# Designing a minibinder for Immunity protein 8

The target was Immunity protein 8 from Rhizobiaceae, or possibly one domain of it.

Target sequence: MSSVTVRVYIVQPDSELQLLLEADTDYFGGSIPSEGDVFSFFRDARHFRVERRQFLPSKERDRGWALMCSEVTEAIYTNVAVTWALDSDWATEIELKLIEEHAREARRQLKLTTKKASKID

Starting binder: SYADFMQGEFDSMGIDINDPSDEVLLQLFILLVEQLIDESKEIGNEPGMRVKAELEPLLEELREMLEKMQQ

Here is the predicted structure of the unmutated complex.
């Protein structure tokens, strides 16, 4: 294996570290996320900013990078992830069209519900 | 309610939790619900906050469903 270990940690409010993901440079496309970069997990719509990274040398196979991250919750990151999925071959054309139809209808109804709720008896 | 509307939208997708090929559809729908929660919160009025509160239990149910599919 030519890749380098990359372990992603979440920095908790009390400064404790929780291992989120153990991966390698291949997972990240052949590089290591830099300080300030954001990455996303689509399964639970969680997004993380790299606050610091640290190389940890070892004579064994465990040498590599620790990414110390914090969770970010701004809506833009979820919007980007959804747009990315829609713009790519991540899902079939049928699946994308189906979600697109649901999304259009859901937003139409949201506008009606939030604008007209003050007028409803 | 808006949650009832979204439940209807979900039901119409025909997702079968026993069919692994439907995992992508569930993931996309979860992302949509998360977006709607954020959008309803950013509206910043009482109806928007009500929609957010109604969608949060639905989101939890969908996430539990996804966990079951992934086991």
């Amino acid at each position: 294996m030519s890749s380098v270990t990359v372990r992603v940690y979440i920095v908790q409010p009390d400064s404790e570290l929780q291992l989120l993901l153990e991966a390698d440079t291949d997972y990240f496309g052949g590089s290591i996320p830099s300080e300030g970069d954001v990455f996303s997990f689509f399964r639970d719509a969680r997004h993380f900013r790299v606050e610091r990274r640290q190389f940890l040398p070892s004579k064994e196979r465990d040498r590599g990078w620790a990414l110390m991250c914090s969770e970010v919750t701004e809506a833009i990151y979820t919007n980007v992830a959804v747009t990315w999925a829609l713009d790519s071959d991540w899902a079939t054309e049928i699946e994308l069209k189906l979600i697109e139809e649901h999304a259009r209808e859901a937003r139409r109804q949201l506008k009606l519900t939030t604008k007209k709720a003050s007028k409803i008896d | 309610s808006y949650a009832d509307f979204m439940q209807g939208e979900f039901d119409s997708m025909g997702i079968d939790i026993n069919d692994p090929s439907d995992e992508v559809l569930l993931q996309l729908f979860i992302l949509l619900v998360e977006q709607l929660i954020d959008e309803s919160k950013e509206i910043g009025n009482e109806p928007g906050m009500r929609v957010k509160a109604e969608l949060e239990p639905l989101l939890e149910e969908l996430r539990e469903m996804l966990e079951k599919m992934q086991q």

All structures and binding effects described here were computed, not measured.

1. The first round swapped Q to S at binder position 27, in helix 2, where the glutamine grazed the target's R43 and W90. The change was predicted to be harmless, though the model could not place the variant reliably, leaving the serine's contacts unknown. The starting binder remained the parent sequence.

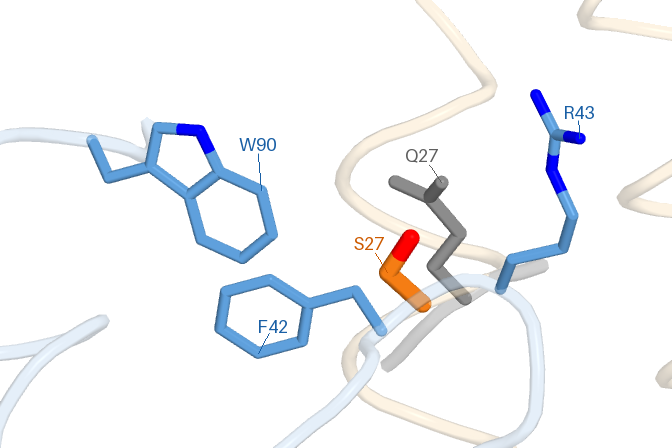
Q to S at position 27 near target F42, R43 and W90, with the old side chain in gray, the new in orange and target residues in blue. These views use one predicted model apiece and draw its polar contacts as dashes; the text follows the consensus of the predictions, so the two can differ.

2. Also in helix 2, the binder's E42 had no lasting contact with the target. Swapping E to T at position 42 was predicted to be tolerated, and the parent stayed as it was. Threonine made no lasting contact either, which probably explained the indifference.

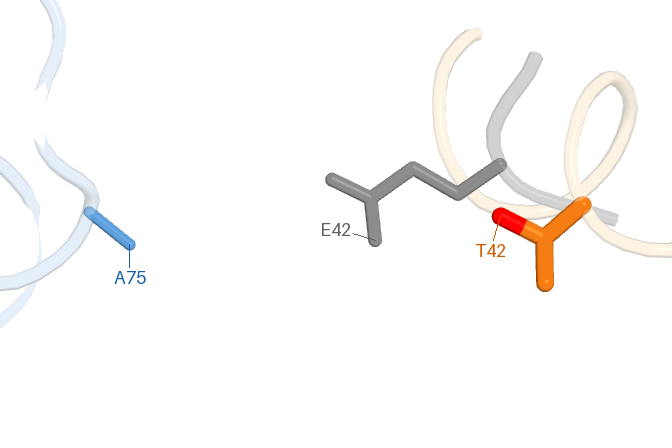
E to T at position 42, with target A75.

3. Next came F to V at position 5, in helix 1, where the ring lay against the target's E105, A106 and Q109. Predicted binding was weaker, and the swap was dropped. No trustworthy pose emerged, but a short, branched valine may have been unable to cover the same stretch of target helix.

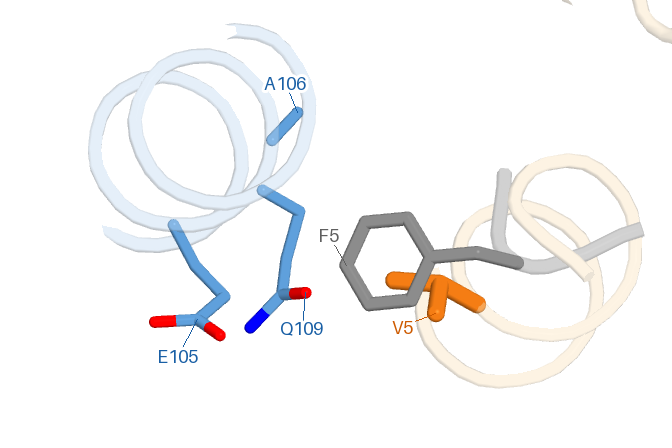
F to V at position 5, with target E105, A106 and Q109.

4. The binder's D38, in helix 2, rested on the target's A75. A swap of D to N at position 38 was computed to be favorable and entered the parent sequence. Asparagine kept that contact and formed a hydrogen bond with target T78, while the binder's Q70 gained one with target R43. Unlike aspartate, the similarly sized amide is neutral and can donate hydrogen bonds, which may have suited this uncharged patch.

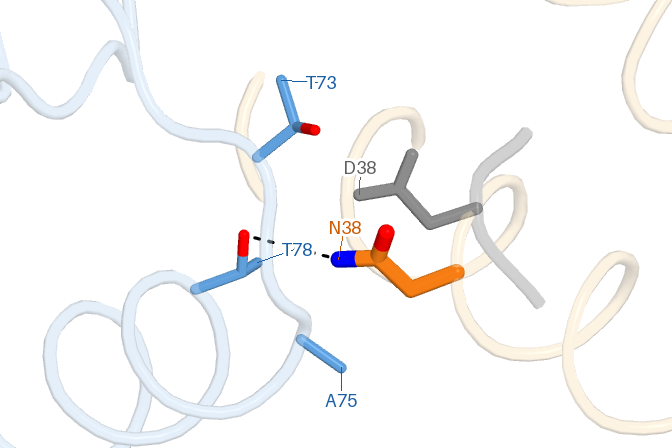
D to N at position 38, with target T73, A75 and T78.

5. This round swapped L to Y at position 28, a helix 2 residue nestled against the target's W90 and I99. It was predicted to be severely damaging and was discarded. The variant had no dependable pose, but a rigid ring with a polar tip plausibly did not fit the greasy space that leucine filled.

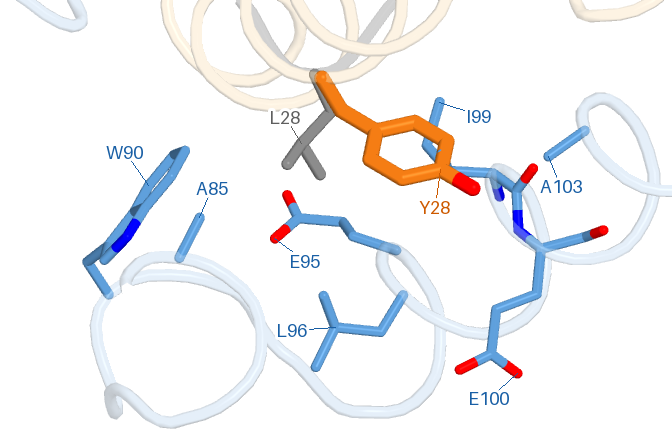
L to Y at position 28, overlaid on the parent's pose, with target A85, W90, E95, L96, I99, E100 and A103.

6. At the end of helix 2, the binder's I43 leaned on the target's L110 and T114. Changing I to H at position 43 was predicted to destabilize the complex, so isoleucine stayed. The variant's placement was uncertain, though a polar imidazole was probably a poorer partner for the target's leucine.

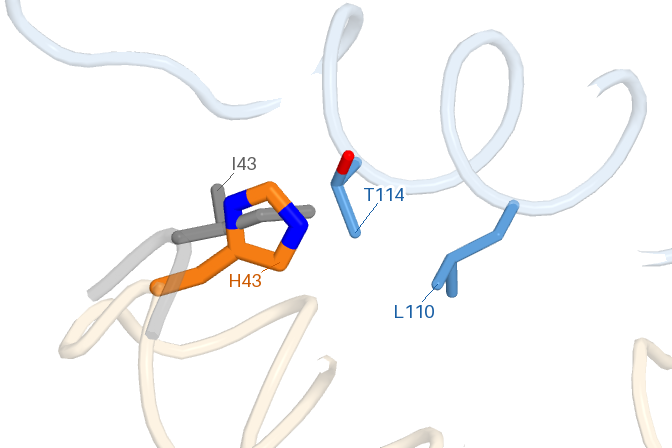
I to H at position 43, with target L110 and T114.

7. The binder's F5, lying along target E105, A106 and Q109, came up again with F to Y at position 5. This was computed to be unfavorable and was not kept. Again the model settled on no convincing pose. With valine also faring worse, the site seemed to want a large ring without a polar hydroxyl.

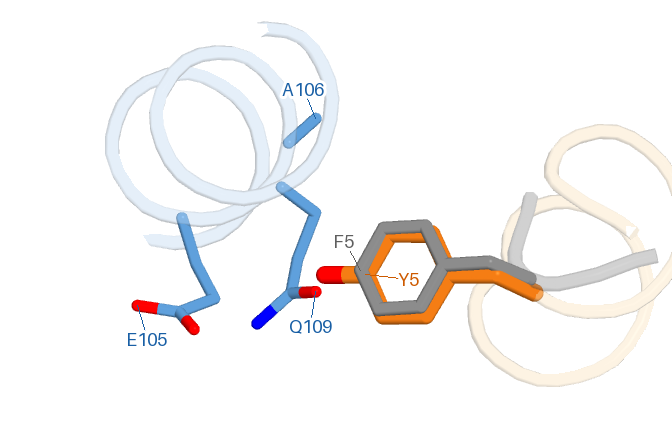
F to Y at position 5, with target E105, A106 and Q109.

8. The next swap was E to M at position 34, in helix 2, where glutamate touched the target's A45. It was predicted to be helpful, and the variant became the parent. Methionine still touched A45. Elsewhere, the binder's E60 gained a salt bridge with target R46, and its Q35 lost contact with target T78. A flexible, nonpolar chain probably sat more comfortably beside alanine than a charged one.

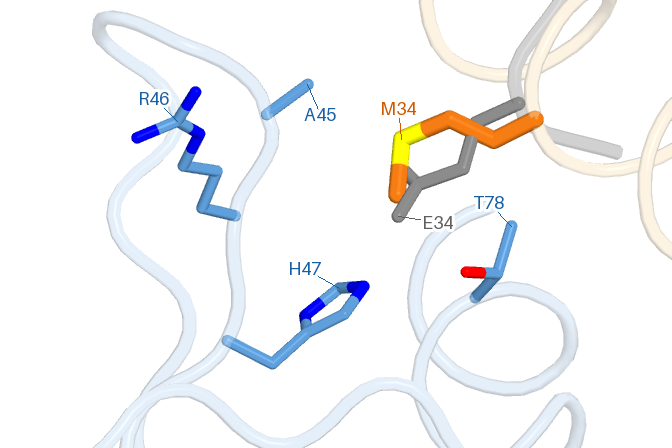
E to M at position 34, with target A45, R46, H47 and T78.

9. In helix 3, the binder's E67 formed a salt bridge with the target's R43. Shortening it, E to D at position 67, left predicted binding about the same and the parent unchanged. Aspartate had no consistent target contact, suggesting that the bridge had contributed little, as is common for ion pairs exposed to water.

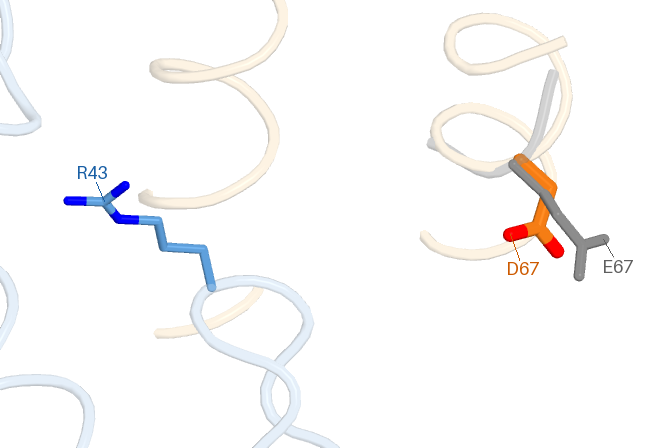
E to D at position 67, with target R43.

10. The binder's M34, beside target A45, was then replaced: M to Y at position 34. The swap was predicted to be harmful, and methionine was retained. Tyrosine reached target T73 and T78 as well as A45, and the binder's Q35 regained contact with T78. These added contacts did not explain the loss, though the site may have preferred a pliable, nonpolar chain to either a charge or a stiff ring.

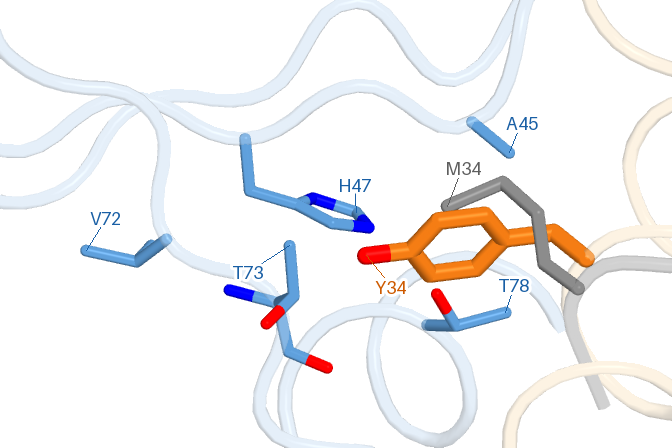
M to Y at position 34, with target A45, H47, V72, T73 and T78.

11. In helix 1, the binder's S12 only brushed the target's H102. Swapping S to G at position 12 was computed to be neutral and was not adopted. Glycine made no regular contact, and the binder's Q70 lost its hydrogen bond to target R43. Neither interaction appeared to matter much.

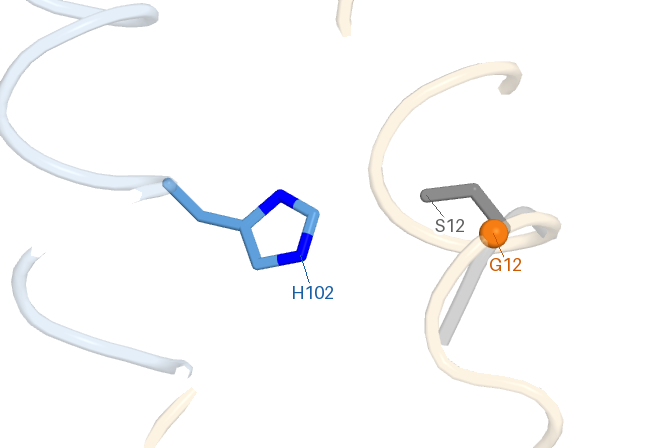
S to G at position 12, with target H102.

12. This round swapped R to L at position 63, in helix 3. The arginine hydrogen-bonded to the backbone of target D44 and A45 and lay against target R46, despite their shared positive charge. Predicted binding weakened, so the parent stood. Leucine touched target R43 and D44, but its side chain cannot form hydrogen bonds, a likely cause of the decline. The binder's E60 also lost its bridge to R46, and L66 and Q70 came off R43. Binder L31 gained contact with target F42, and N38 regained its hydrogen bond to target T78, evidently without compensating.

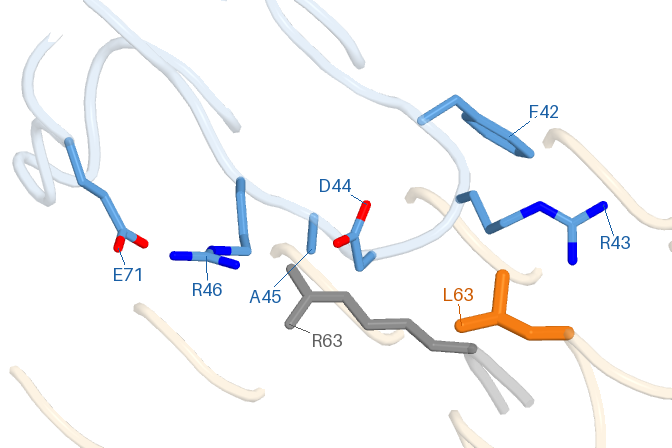
R to L at position 63, with target F42, R43, D44, A45, R46 and E71.

13. Two swaps arrived together: Q to S at position 27 and L to M at position 66. In this parent, Q27 hydrogen-bonded to the backbone of target F42 and touched F42 and W90, while L66, in helix 3, rested on target R43. The pair was predicted to be advantageous, and both were carried forward. Serine kept the backbone bond and the W90 contact, methionine stayed on R43, and the binder's I30 newly met target D44. The binder may have settled more snugly against this target loop. Neither swap could take the credit, since serine alone had been neutral in an earlier parent and M66 was not tried separately.

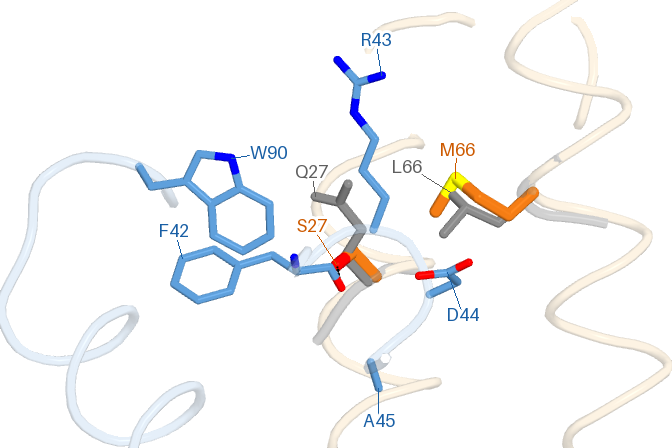
Q to S at position 27 and L to M at position 66, with target F42, R43, D44, A45 and W90.

14. The binder's R63 still bonded to the backbone of target D44 and A45, and lay against D44 and R46. A swap of R to Q at position 63 was predicted to destabilize the complex sharply and was rejected. Glutamine held on to D44 but lost A45 and R46. Together with the leucine result, this suggested that the site needed arginine's long reach and hydrogen-bonding head.

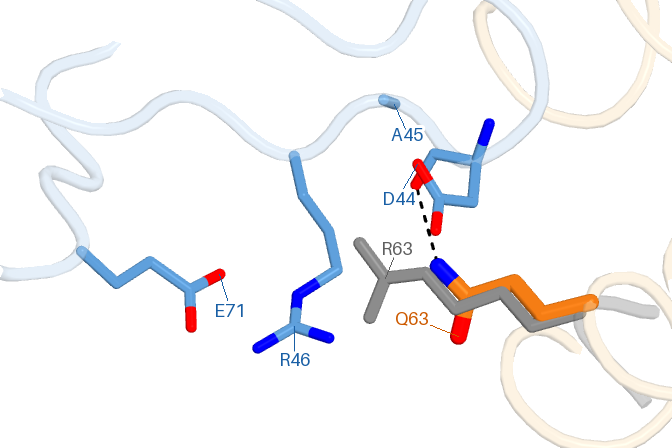
R to Q at position 63, with target D44, A45, R46 and E71.

15. Next was N to Q at position 45, in the loop between binder helices 2 and 3, where asparagine hydrogen-bonded to the backbone of target T114. Predicted binding was much weaker, and asparagine stayed. The variant could not be positioned with confidence, but the extra methylene may have pushed the amide out of register or disturbed the loop.

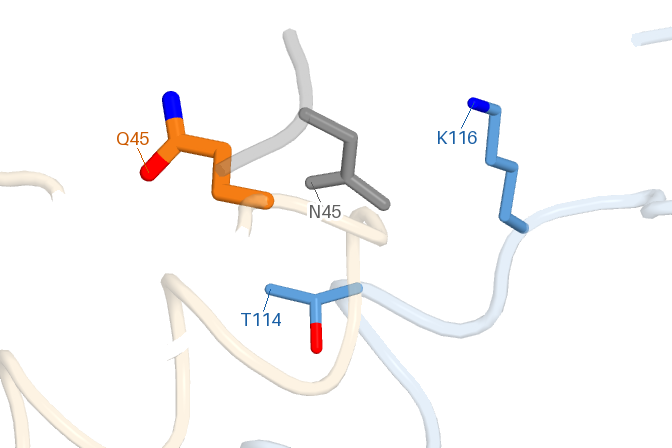
N to Q at position 45, overlaid on the parent's pose, with target T114 and K116.

16. Early in helix 3, the binder's G48 made only glancing contact with target T114. Swapping G to A at position 48 was predicted to be harmless, and the parent was left alone. Alanine's contact was just as faint, so the methyl group apparently neither clashed nor added useful packing.

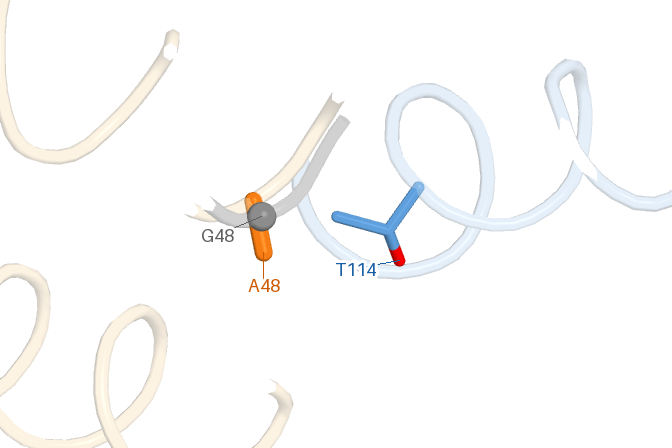
G to A at position 48, with target T114.

The best design was the one from round 13, carrying S27, M34, N38 and M66. Its predicted binding was far stronger than the starting binder's, and its interface was modelled with confidence.

Final binder: SYADFMQGEFDSMGIDINDPSDEVLLSLFILLVMQLINESKEIGNEPGMRVKAELEPLLEELREMMEKMQQ

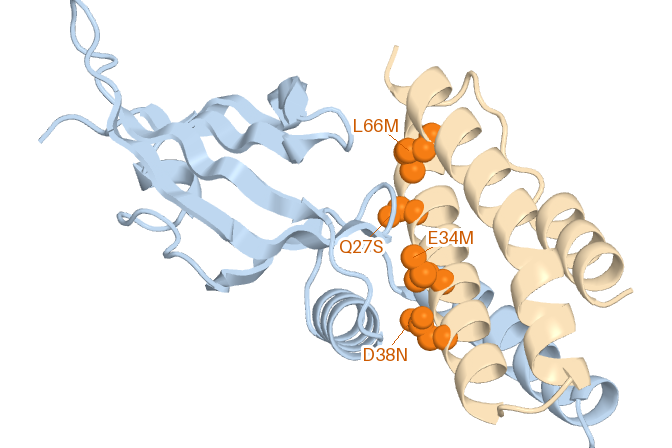
The final complex, with the target in pale blue, the binder in pale orange and side chains that differ from the start as orange spheres.

For this target, the predictions favored nonpolar side chains of the right shape along the helix running from E95 to T114. On the binder, that meant leucine at 28 against target W90 and I99, phenylalanine at 5 against E105, A106 and Q109, and isoleucine at 43 against L110 and T114. Near target A75 and T78, they favored neutral residues over acids, with methionine at 34 and asparagine at 38, although the latter's hydrogen bond to T78 was absent from the final model.

The target's exposed backbone appeared to reward precise polar partners: binder R63 for D44 and A45, and binder N45 for T114. S27 and M66 were favored as a pair beside target F42 and R43. The binder's E9, Q35 and E39 also made polar contacts, with target H102, N79 and R107, but went untested.

The predictions argued against tyrosine at binder positions 5, 28 and 34, valine at 5, histidine at 43, a longer amide at 45 and, above all alongside the 28 and 45 swaps, giving up R63 for glutamine; leucine there was also unfavorable. Positions 12, 42, 48 and 67 tolerated the modest changes tried, with no predicted gain.